# Reshaping an antibody against a bacterial sulfurtransferase

The target is a bacterial rhodanese-related sulfurtransferase.

Target sequence: MDVLDRIQAWHKAQCERGRDLSLGVKIETLKDAPGWNVHIDLAGTPLSGLTLAPYKEGATDKDWLAYRIREDRFEGVGDPTKLHALLYAFLDLAERTMKEQKRLERK

Starting antibody Fv, with VH and VL each numbered sequentially: VH: QVQLVQSGAEVKKPGSSVKVSCKASGGTFSKYAIHWVRQAPGQGLEWMGGILLAKDIIDYNQRFKGRVTITADESTSTAYMELSSLRSEDTAVYYCARGAKPLGRGDYLAYWGQGTLVTVSS VL: DIVMTQTPLSLSVTPGQPASISCRSSQSLLLFDLFSDLHWYLQKPGQSPQLLIYFEDNRASGVPDRFSGSGSGTDFTLKISRVEAEDVGVYYCMQSLQSPLTFGQGTKLEIK

The predicted pose of the binder on its target:
């Protein structure tokens, strides 16, 4: 599945849980540098309470990304070429977490 | 298990060069940044530069521009730091260090070699 | 270059008592308002440095929870809630926001 299909499916699933409509996915361009800003609210999702230590990749102003999870929010930034990578990093984590929860519920 | 094993101590004369090696194990060598940090006797830590082969990145502290050369050989999993035109104030322990995550910059230095003492005396 | 200033440069602590080490940067270490590129290391006598804290407040693997970090964009603190004999050595802060990577001068911790 394409990253756009997967982020759409993520959002649809959280809406079906009856979530506060002010919580969601924000994808914006950065204000002070070329690049992307991705914010995904986690409150009331299977990822609520999750923390992820900061991760930073790349070494130049043209090849970089960073993200973390804290305070019920995934927060990621990256250069103009990193939107796919940021969304993939979130979706991979979210989908693995939800898969593990279903495994535990069947036990 | 991540290990960084450095070459042995060296005694050098002023004006010569030294090349210190750092053999890394644990993970794919080219995917991790290797950094070089030195410590003069009784002094603090000073970053010299680093290399990340997978991204074709070499970065130097400009204080050493023209004197330091950092290279690496993936086939032997070994990084090298060569310092030329040695002076007595280059007497120090030279450390290699590696980041924890593949393809990360190695922004924090998670694993350290044992250090290599280089003594520059006339 | 970003200058890192540690205080105190030396401290002597009775075993079981708390210790606090400050580090100040010449400019903000916040990366795009996400997290601070500030790390702490301990160099025990005769040993290589070892990572204690990364990105301001994340403990490295195997580091006891008596070690904690906190800070703002320019002012950072390493705390040891109860000092033990094995904690002696020199503590360094380091910034990795921009090249060159720079360390504080070090803080020597001794047991009284």
């Amino acid at each position: 599945m394409d990253v756009l299909d997967r982020i759409q499916a993520w959002h649809k699933a959280q809406c079906e849980r009856g979530r506060d409509l002010s919580l969601g996915v924000k994808i914006e361009t950065l204000k002070d540098a070329p690049g992307w800003n991705v914010h995904i609210d986690l409150a009331g999702t299977p990822l609520s309470g999750l923390t992820l230590a900061p991760y930073k990749e790349g070494a130049t102003d043209k090849d970089w990304l960073a993200y973390r999870i804290r305070e019920d929010r995934f927060e990621g930034v990256g250069d103009p070429t990193k939107l796919h990578a940021l969304l993939y990093a979130f979706l991979d984590l979210a989908e693995r977490t939800m898969k593990e929860q279903k495994r535990l519920e069947r036990k | 298990q991540v290990q960084l094993v450095q070459s042995g101590a060296e005694v050098k004369k002023p004006g010569s060069s030294v090349k210190v090696s750092c053999k890394a194990s644990g993970g794919t060598f080219s995917k991790y940044a290797i950094h070089w940090v030195r410590q003069a006797p009784g002094q603090g830590l000073e970053w010299m530069g680093g290399i990340l082969l997978a991204k074709d990145i070499i970065d130097y502290n400009q204080r050493f521009k023209g004197r330091v050369t950092i290279t690496a050989d993936e086939s032997t999993s070994t990084a090298y730091m060569e310092l030329s035109s040695l002076r007595s104030e280059d007497t120090a322990v030279y450390y290699c260090a590696r980041g924890a995550k593949p393809l990360g910059r190695g922004d924090y230095l998670a694993y350290w070699g044992q250090g290599t003492l280089v003594t520059v005396s006339s | 270059d970003i200058v890192m200033t540690q205080t105190p440069l030396s401290l002597s602590v009775t075993p079981g008592q708390p210790a606090s080490i400050s580090c100040r940067s010449s400019q903000s270490l916040l990366l795009f308002d996400l997290f601070s590129d500030l790390h702490w290391y301990l160099q025990k006598p005769g040993q290589s440095p070892q990572l204690l804290i990364y990105f301001e407040d994340n403990r490295a693997s195997g580091v006891p929870d008596r070690f904690s970090g906190s800070g703002s964009g320019t002012d950072f603190t390493l705390k040891i809630s109860r000092v033990e004999a094995e904690d002696v050595g020199v503590y360094y802060c380091m910034q990795s926001l921009q090249s060159p990577l720079t360390f504080g001068q070090g803080t020597k911790l001794e047991i009284k």

All structures and binding outcomes here are computational predictions, and none has been measured.

## 1. VH Lys55 and VL Phe35

The first candidate changes VH lysine 55 to tyrosine and VL phenylalanine 35 to asparagine. Predicted binding is much weaker than for the starting design, which remains the baseline. The lysine normally forms salt bridges with target Glu57 and Asp63, while the phenylalanine rests against target Pro54, Ala66 and Arg68. The candidate cannot be placed reliably on the target, and losing either the charge or the ring could be responsible.

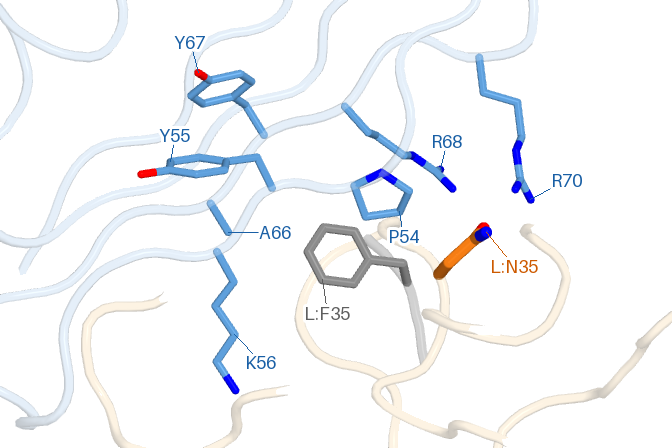
VL phenylalanine 35 to asparagine is laid onto the earlier pose, with the old side chain gray, the new one orange, and target residues including Pro54, Ala66 and Arg68 blue. These views use one predicted model apiece and draw its polar contacts as dashes; the text follows the consensus of the predictions, so the two can differ.

## 2. VL Leu31 and Phe32

With VL leucine 31 to phenylalanine and VL phenylalanine 32 to tyrosine, computed binding goes up, and both substitutions enter the baseline. Where the leucine touched only target Lys56, VL Phe31 also reaches Trp64 and Ala66. VL Tyr32 keeps target Ala33 and Trp64 but gives up Leu30 and Val77. Nearby, VL Phe35 trades target Arg68 for Lys56, and VL Ser96 loses its backbone hydrogen bond to that lysine. Broader packing by the new ring may outweigh the losses, though neither substitution is tested alone.

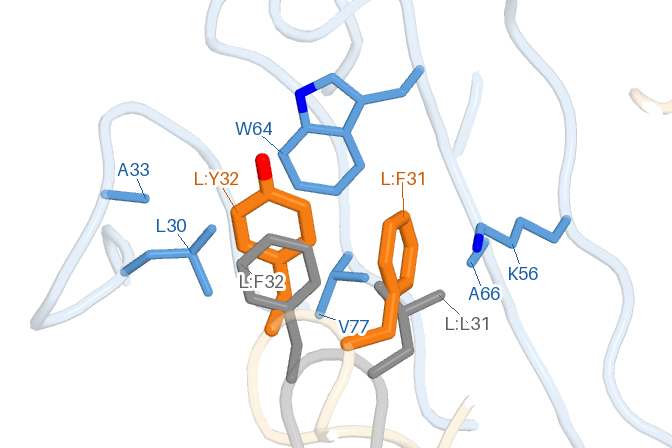
VL leucine 31 to phenylalanine and phenylalanine 32 to tyrosine appear with target Ala33, Lys56, Trp64 and Ala66.

## 3. VL Leu34 and Phe55

Changing VL leucine 34 to valine and VL phenylalanine 55 to tryptophan is predicted to be severely damaging. In the retained baseline, the leucine contacts target Ala66 and Glu75 and hydrogen-bonds through its backbone to Arg68, while the phenylalanine covers target Pro54 and Lys56. Valine may be too short or tryptophan too bulky, but there is no trustworthy pose to distinguish these explanations.

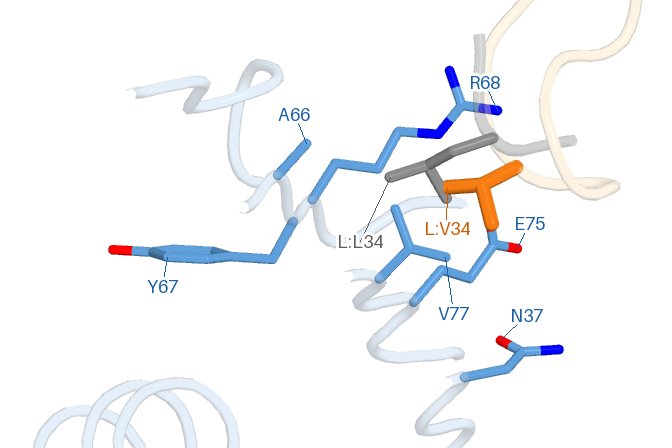
VL leucine 34 to valine is shown beside target Ala66, Arg68 and Glu75.

## 4. VH Arg105 and VL Leu34

This candidate pairs VH arginine 105 to glutamine with VL leucine 34 to phenylalanine. The predicted effect is negative, so neither is kept. Glutamine removes a positive charge near target Lys56 but loses arginine's hydrogen bond to the target Gly58 backbone. VL Phe34 spreads across target Ala66, Tyr67, Arg68, Glu75 and Val77, yet loses the backbone bond to Arg68. Wider packing may not repay the missing hydrogen bonds.

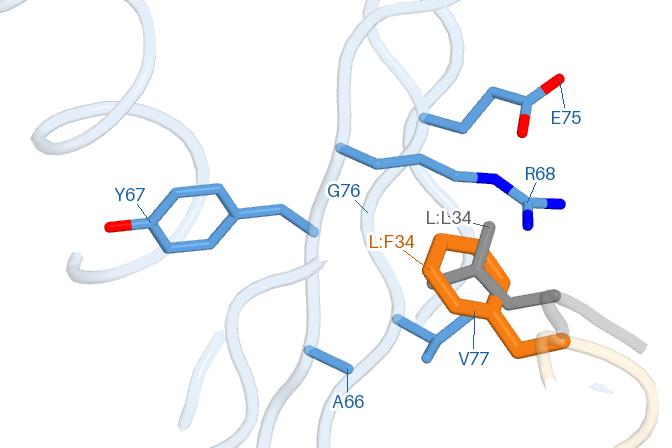
VL leucine 34 to phenylalanine appears among target Ala66, Tyr67, Arg68, Glu75 and Val77.

## 5. VL Leu34 and Ser96

After VL leucine 34 to tyrosine and VL serine 96 to tryptophan, computed binding goes down, and the baseline stands. Tyrosine keeps the backbone bond to target Arg68 and adds a hydrogen bond to target Asn37, but leaves Ala66. The serine grazed target Lys56, whereas tryptophan finds no consistent partner. Packing also disappears between VH Arg105 and target Gly58, and between VL Phe35 and target Lys56, suggesting that the added bulk unsettles other contacts.

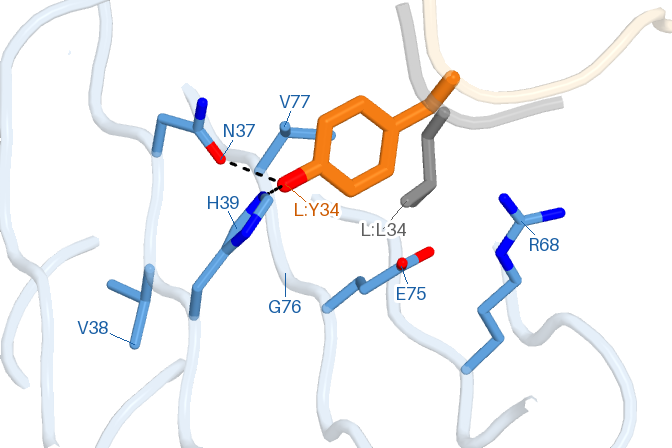
VL leucine 34 to tyrosine is drawn with target Asn37, Arg68, Glu75 and Val77.

## 6. VH Pro102 and VL Phe55

Combining VH proline 102 to leucine with VL phenylalanine 55 to tryptophan is predicted to be tolerated, with no clear gain, so neither is adopted. Proline only brushed target Tyr55, while leucine contacts target Lys56 and Glu57. Tryptophan adds target Tyr55 to the old ring's partners. Elsewhere, gains and losses may cancel: VH Lys101 gains a backbone bond with target Gly58, for example, while VL Tyr54 leaves target Ala53. Tryptophan's acceptance here casts suspicion on the valine in candidate 3.

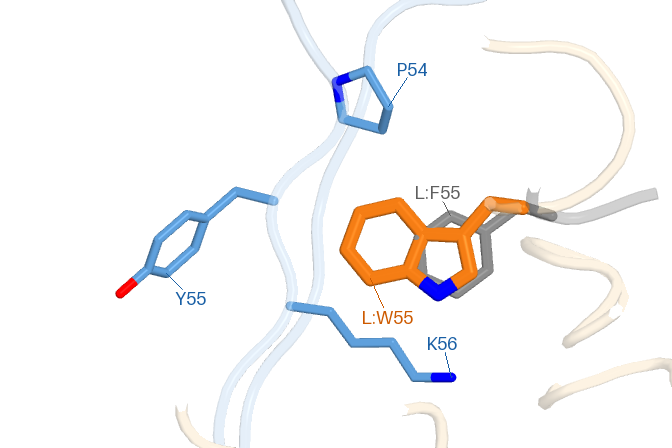
VL phenylalanine 55 to tryptophan is shown with target Pro54, Tyr55 and Lys56.

## 7. VH Ile57 and VL Phe55

Next come VH isoleucine 57 to leucine and VL phenylalanine 55 to leucine. Computed binding drops sharply, and both are discarded. The baseline isoleucine sits against target Ala59, and the aromatic ring against target Pro54 and Lys56. Altered branching or loss of the flat ring could spoil this fit, but no dependable pose emerges to show which.

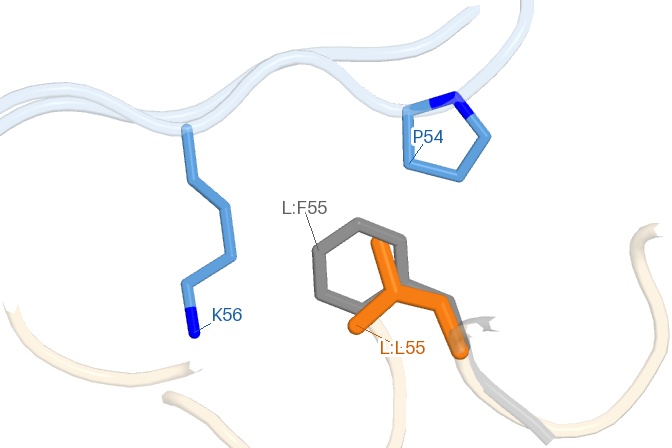
VL phenylalanine 55 to leucine appears beside target Pro54 and Lys56.

## 8. VL Leu34

The single substitution of VL leucine 34 to asparagine has a strongly negative predicted effect and is set aside. The complex no longer has a well-defined arrangement. Asparagine resembles leucine in shape but carries a polar amide, so this CDR-L1 position probably needs a nonpolar surface against target Ala66 and Glu75.

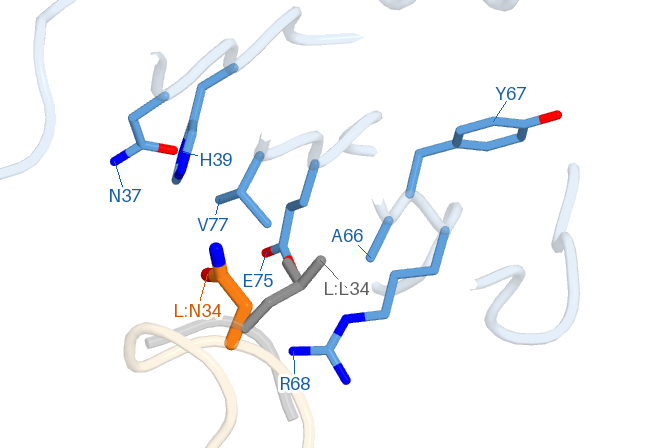
VL leucine 34 to asparagine is drawn near target Ala66, Arg68 and Glu75.

## 9. VL Asp37 and Ser96

With VL aspartate 37 to tyrosine and VL serine 96 to arginine, predicted binding is far weaker, leaving the baseline unchanged. The pair removes a salt bridge to target Lys56 and introduces a positive charge where serine lay near that same lysine. Either could be costly, although the new contacts are too uncertain to read.

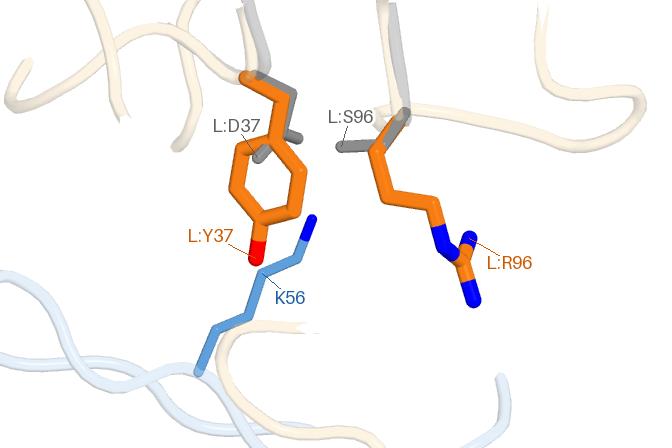
VL aspartate 37 to tyrosine and serine 96 to arginine are laid onto the earlier pose around target Lys56.

## 10. VH Arg105 and Asp107

Changing VH arginine 105 to leucine and VH aspartate 107 to asparagine is predicted to be advantageous, and this candidate becomes the baseline. Leucine removes the like charge near target Lys56 and bonds backbone to backbone with target Gly58. Asparagine exchanges aspartate's salt bridge to Lys56 for a hydrogen bond to that residue's backbone.

Further backbone bonds link VH Leu103 to target Gly58, and VH Gly106 and VL Ser96 to target Lys56. CDR-H3 seems to fit the target's strand edge better without its arginine and aspartate, but the credit belongs to the pair.

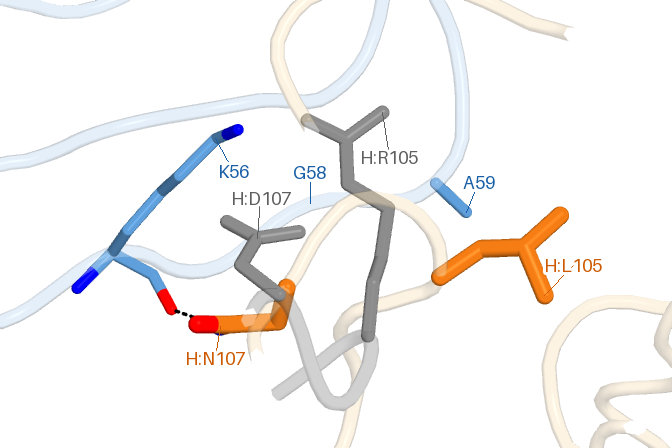
VH arginine 105 to leucine and aspartate 107 to asparagine appear with target Lys56, Gly58 and Ala59.

## 11. VL Asp37

Here the only substitution is VL aspartate 37 to isoleucine. Computed binding goes down steeply, so aspartate stays. Isoleucine still touches target Lys56 but cannot form the salt bridge. Backbone bonds also vanish from VH Leu105 to target Gly58, and from VH Gly106 and VL Ser96 to Lys56. The carboxylate probably both balances the lysine's charge and positions it for its other partners.

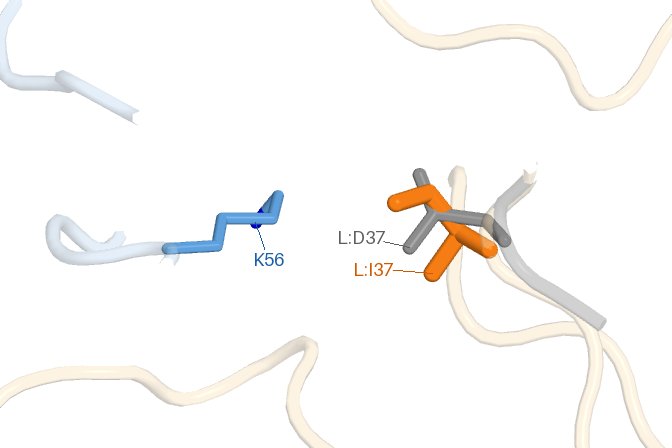
VL aspartate 37 to isoleucine is shown next to target Lys56.

## 12. VL Phe31 and Tyr54

For VL phenylalanine 31 to tryptophan together with VL tyrosine 54 to phenylalanine, the predicted effect is strongly negative, and neither is retained. Tryptophan keeps the old ring's contacts and adds target Val77, while framework position VL 54 still meets target Ala53. However, VH Leu105 and VL Ser96 lose their backbone bonds to the target, and VL Leu34 leaves target Tyr67. The interface may shift, though the substituted residues' own contacts do not explain so large a decline.

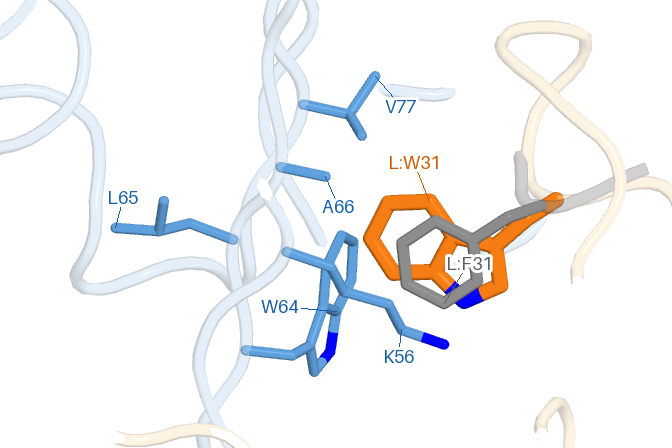
VL phenylalanine 31 to tryptophan appears among target Lys56, Trp64, Ala66 and Val77.

## 13. VH Pro102

Changing VH proline 102 to glycine weakens predicted binding, so proline remains. Proline only grazed target Glu57, whereas glycine makes a backbone hydrogen bond to target Tyr55. Yet VH Lys55 loses its salt bridge to target Asp63, VH Lys101 leaves Tyr55, and VH Leu103 loses its bond with target Gly58. VL Asp33 also approaches the like-charged target Asp32. Proline may contribute mainly by holding the loop in shape.

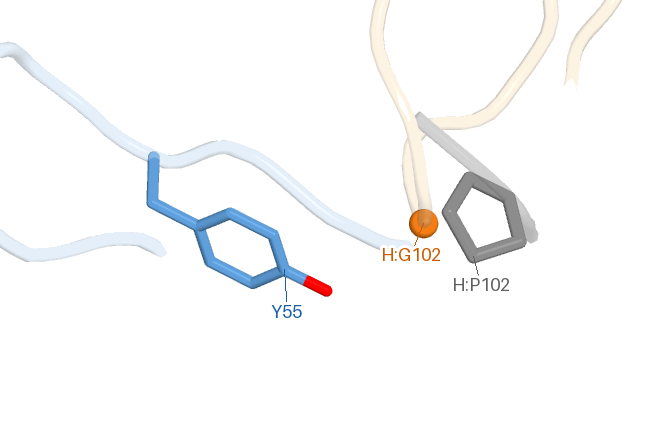
VH proline 102 to glycine is drawn beside target Tyr55.

## 14. VH Gly106

This candidate changes VH glycine 106 to leucine. Predicted binding is stronger, and leucine joins the baseline. The backbone hydrogen bond to target Lys56 persists, and the only new interaction is a seemingly unfavorable approach of VL Asp33 to target Asp32. The contacts therefore do not explain the gain. One possibility is that replacing flexible glycine steadies the loop's bound shape.

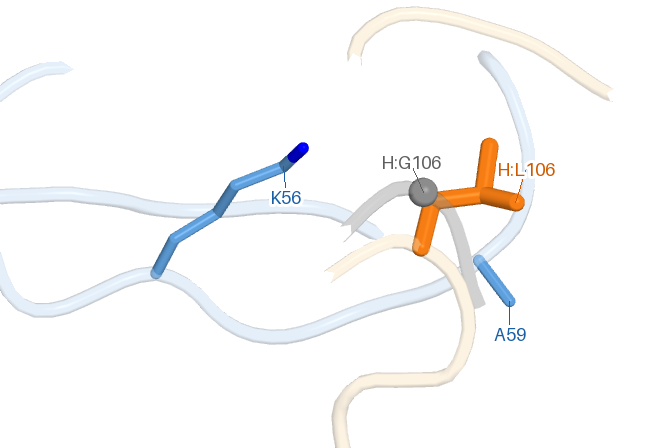
VH glycine 106 to leucine is shown with target Lys56 and Ala59.

## 15. VH Pro102

The substitution of VH proline 102 to phenylalanine is predicted to be damaging and is not kept. Proline's light touch on target Tyr55 and Glu57 gives way to ring packing against Tyr55 and Lys56. Meanwhile, VH Lys101 leaves Tyr55, VH Leu103 stops packing against Glu57, and VH Leu105 loses its bond with target Gly58. As with glycine, a local gain seems to come at the neighbors' expense.

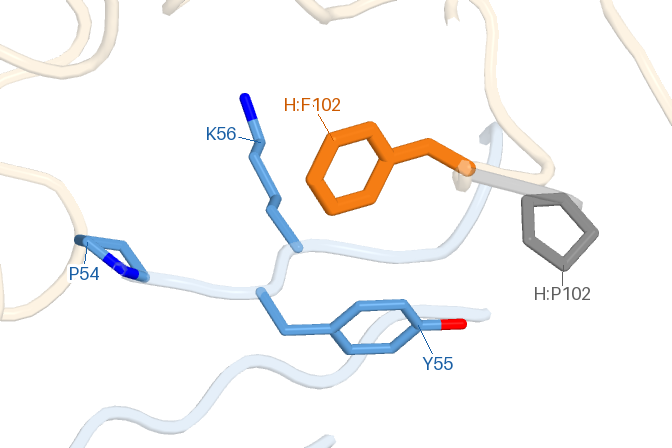
VH proline 102 to phenylalanine appears with target Pro54, Tyr55 and Lys56.

## 16. VH Leu103

With VH leucine 103 to phenylalanine, computed binding is essentially unchanged, and the baseline keeps leucine. Both residues lie against target Glu57 and bond backbone to backbone with target Gly58. The larger ring apparently adds nothing that leucine does not already supply.

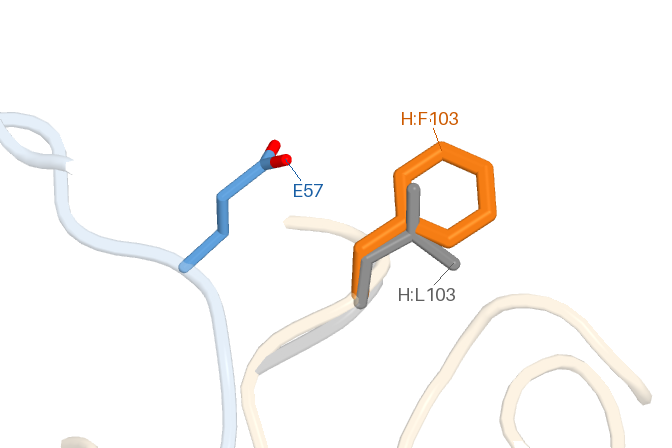
VH leucine 103 to phenylalanine is drawn beside target Glu57.

## 17. VL Leu34

Changing VL leucine 34 to arginine has a negative predicted effect, so leucine stays. Arginine preserves the backbone bond to target Arg68 but trades packing against target Ala66, Tyr67, Arg68 and Glu75 for Val77. VL Phe35 shifts from target Lys56 to Tyr67 and Arg68, and VL Tyr32 gains a hydrogen bond to target Trp64. These adjustments apparently fail to replace leucine's compact nonpolar fit.

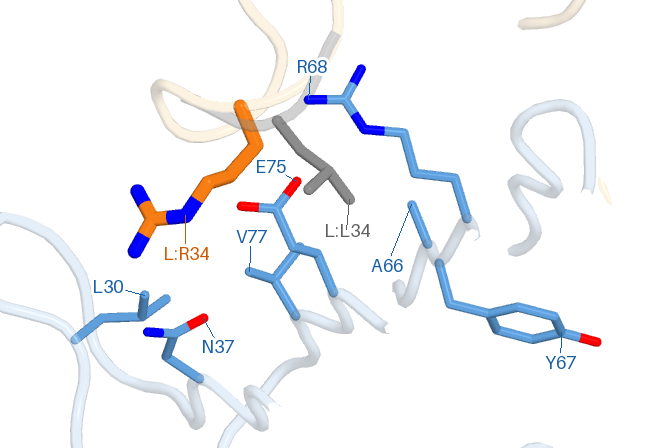
VL leucine 34 to arginine appears among target Ala66, Tyr67, Arg68, Glu75 and Val77.

## The resulting design

Candidate 14 is the best overall, with much stronger predicted binding than the start and a confidently modelled interface. In VH it carries arginine 105 to leucine, glycine 106 to leucine and aspartate 107 to asparagine. In VL it carries leucine 31 to phenylalanine and phenylalanine 32 to tyrosine.

Final sequences: VH: QVQLVQSGAEVKKPGSSVKVSCKASGGTFSKYAIHWVRQAPGQGLEWMGGILLAKDIIDYNQRFKGRVTITADESTSTAYMELSSLRSEDTAVYYCARGAKPLGLLNYLAYWGQGTLVTVSS VL: DIVMTQTPLSLSVTPGQPASISCRSSQSLLFYDLFSDLHWYLQKPGQSPQLLIYFEDNRASGVPDRFSGSGSGTDFTLKISRVEAEDVGVYYCMQSLQSPLTFGQGTKLEIK

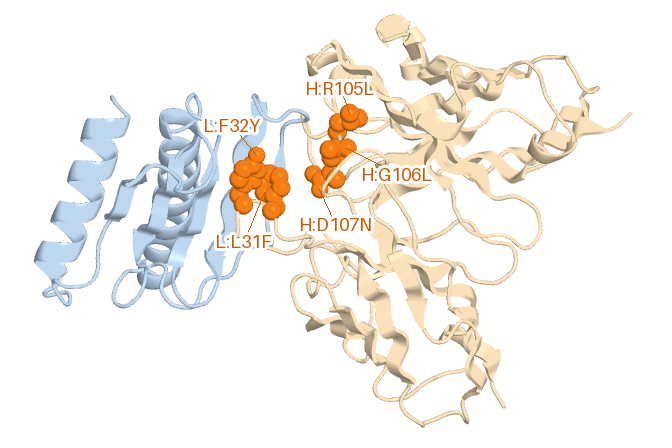
The whole final complex shows the target in pale blue and the binder in pale orange, with side chains that differ from the start as orange spheres.

## What this target wants from a binder

The predictions favor a binder organized around target Lys56. An aspartate at VL 37 supplies the countercharge, phenylalanines at VL 31, 35 and 55 surround the lysine, and VH Leu106, VH Asn107 and VL Ser96 provide hydrogen bonds. In CDR-H3, they favor uncharged residues at VH 105 to 107, with the backbones of VH 103 and 105 paired to target Gly58. Either leucine or phenylalanine serves at VH 103.

On the neighboring strands, leucine is preferred at VL 34, with VL Tyr32 against target Trp64. Salt bridges from VH Lys55 to target Asp63 and from VL Asp57 to target Arg70 also appear in the model, though neither is tested in isolation.

The predictions argue against removing the charge at VL 37, putting polar or charged residues at VL 34, and replacing VH Pro102 with glycine or phenylalanine, although leucine there is tolerated in one pairing. They also disfavor added bulk that wins local contact while breaking the backbone hydrogen bonds around it.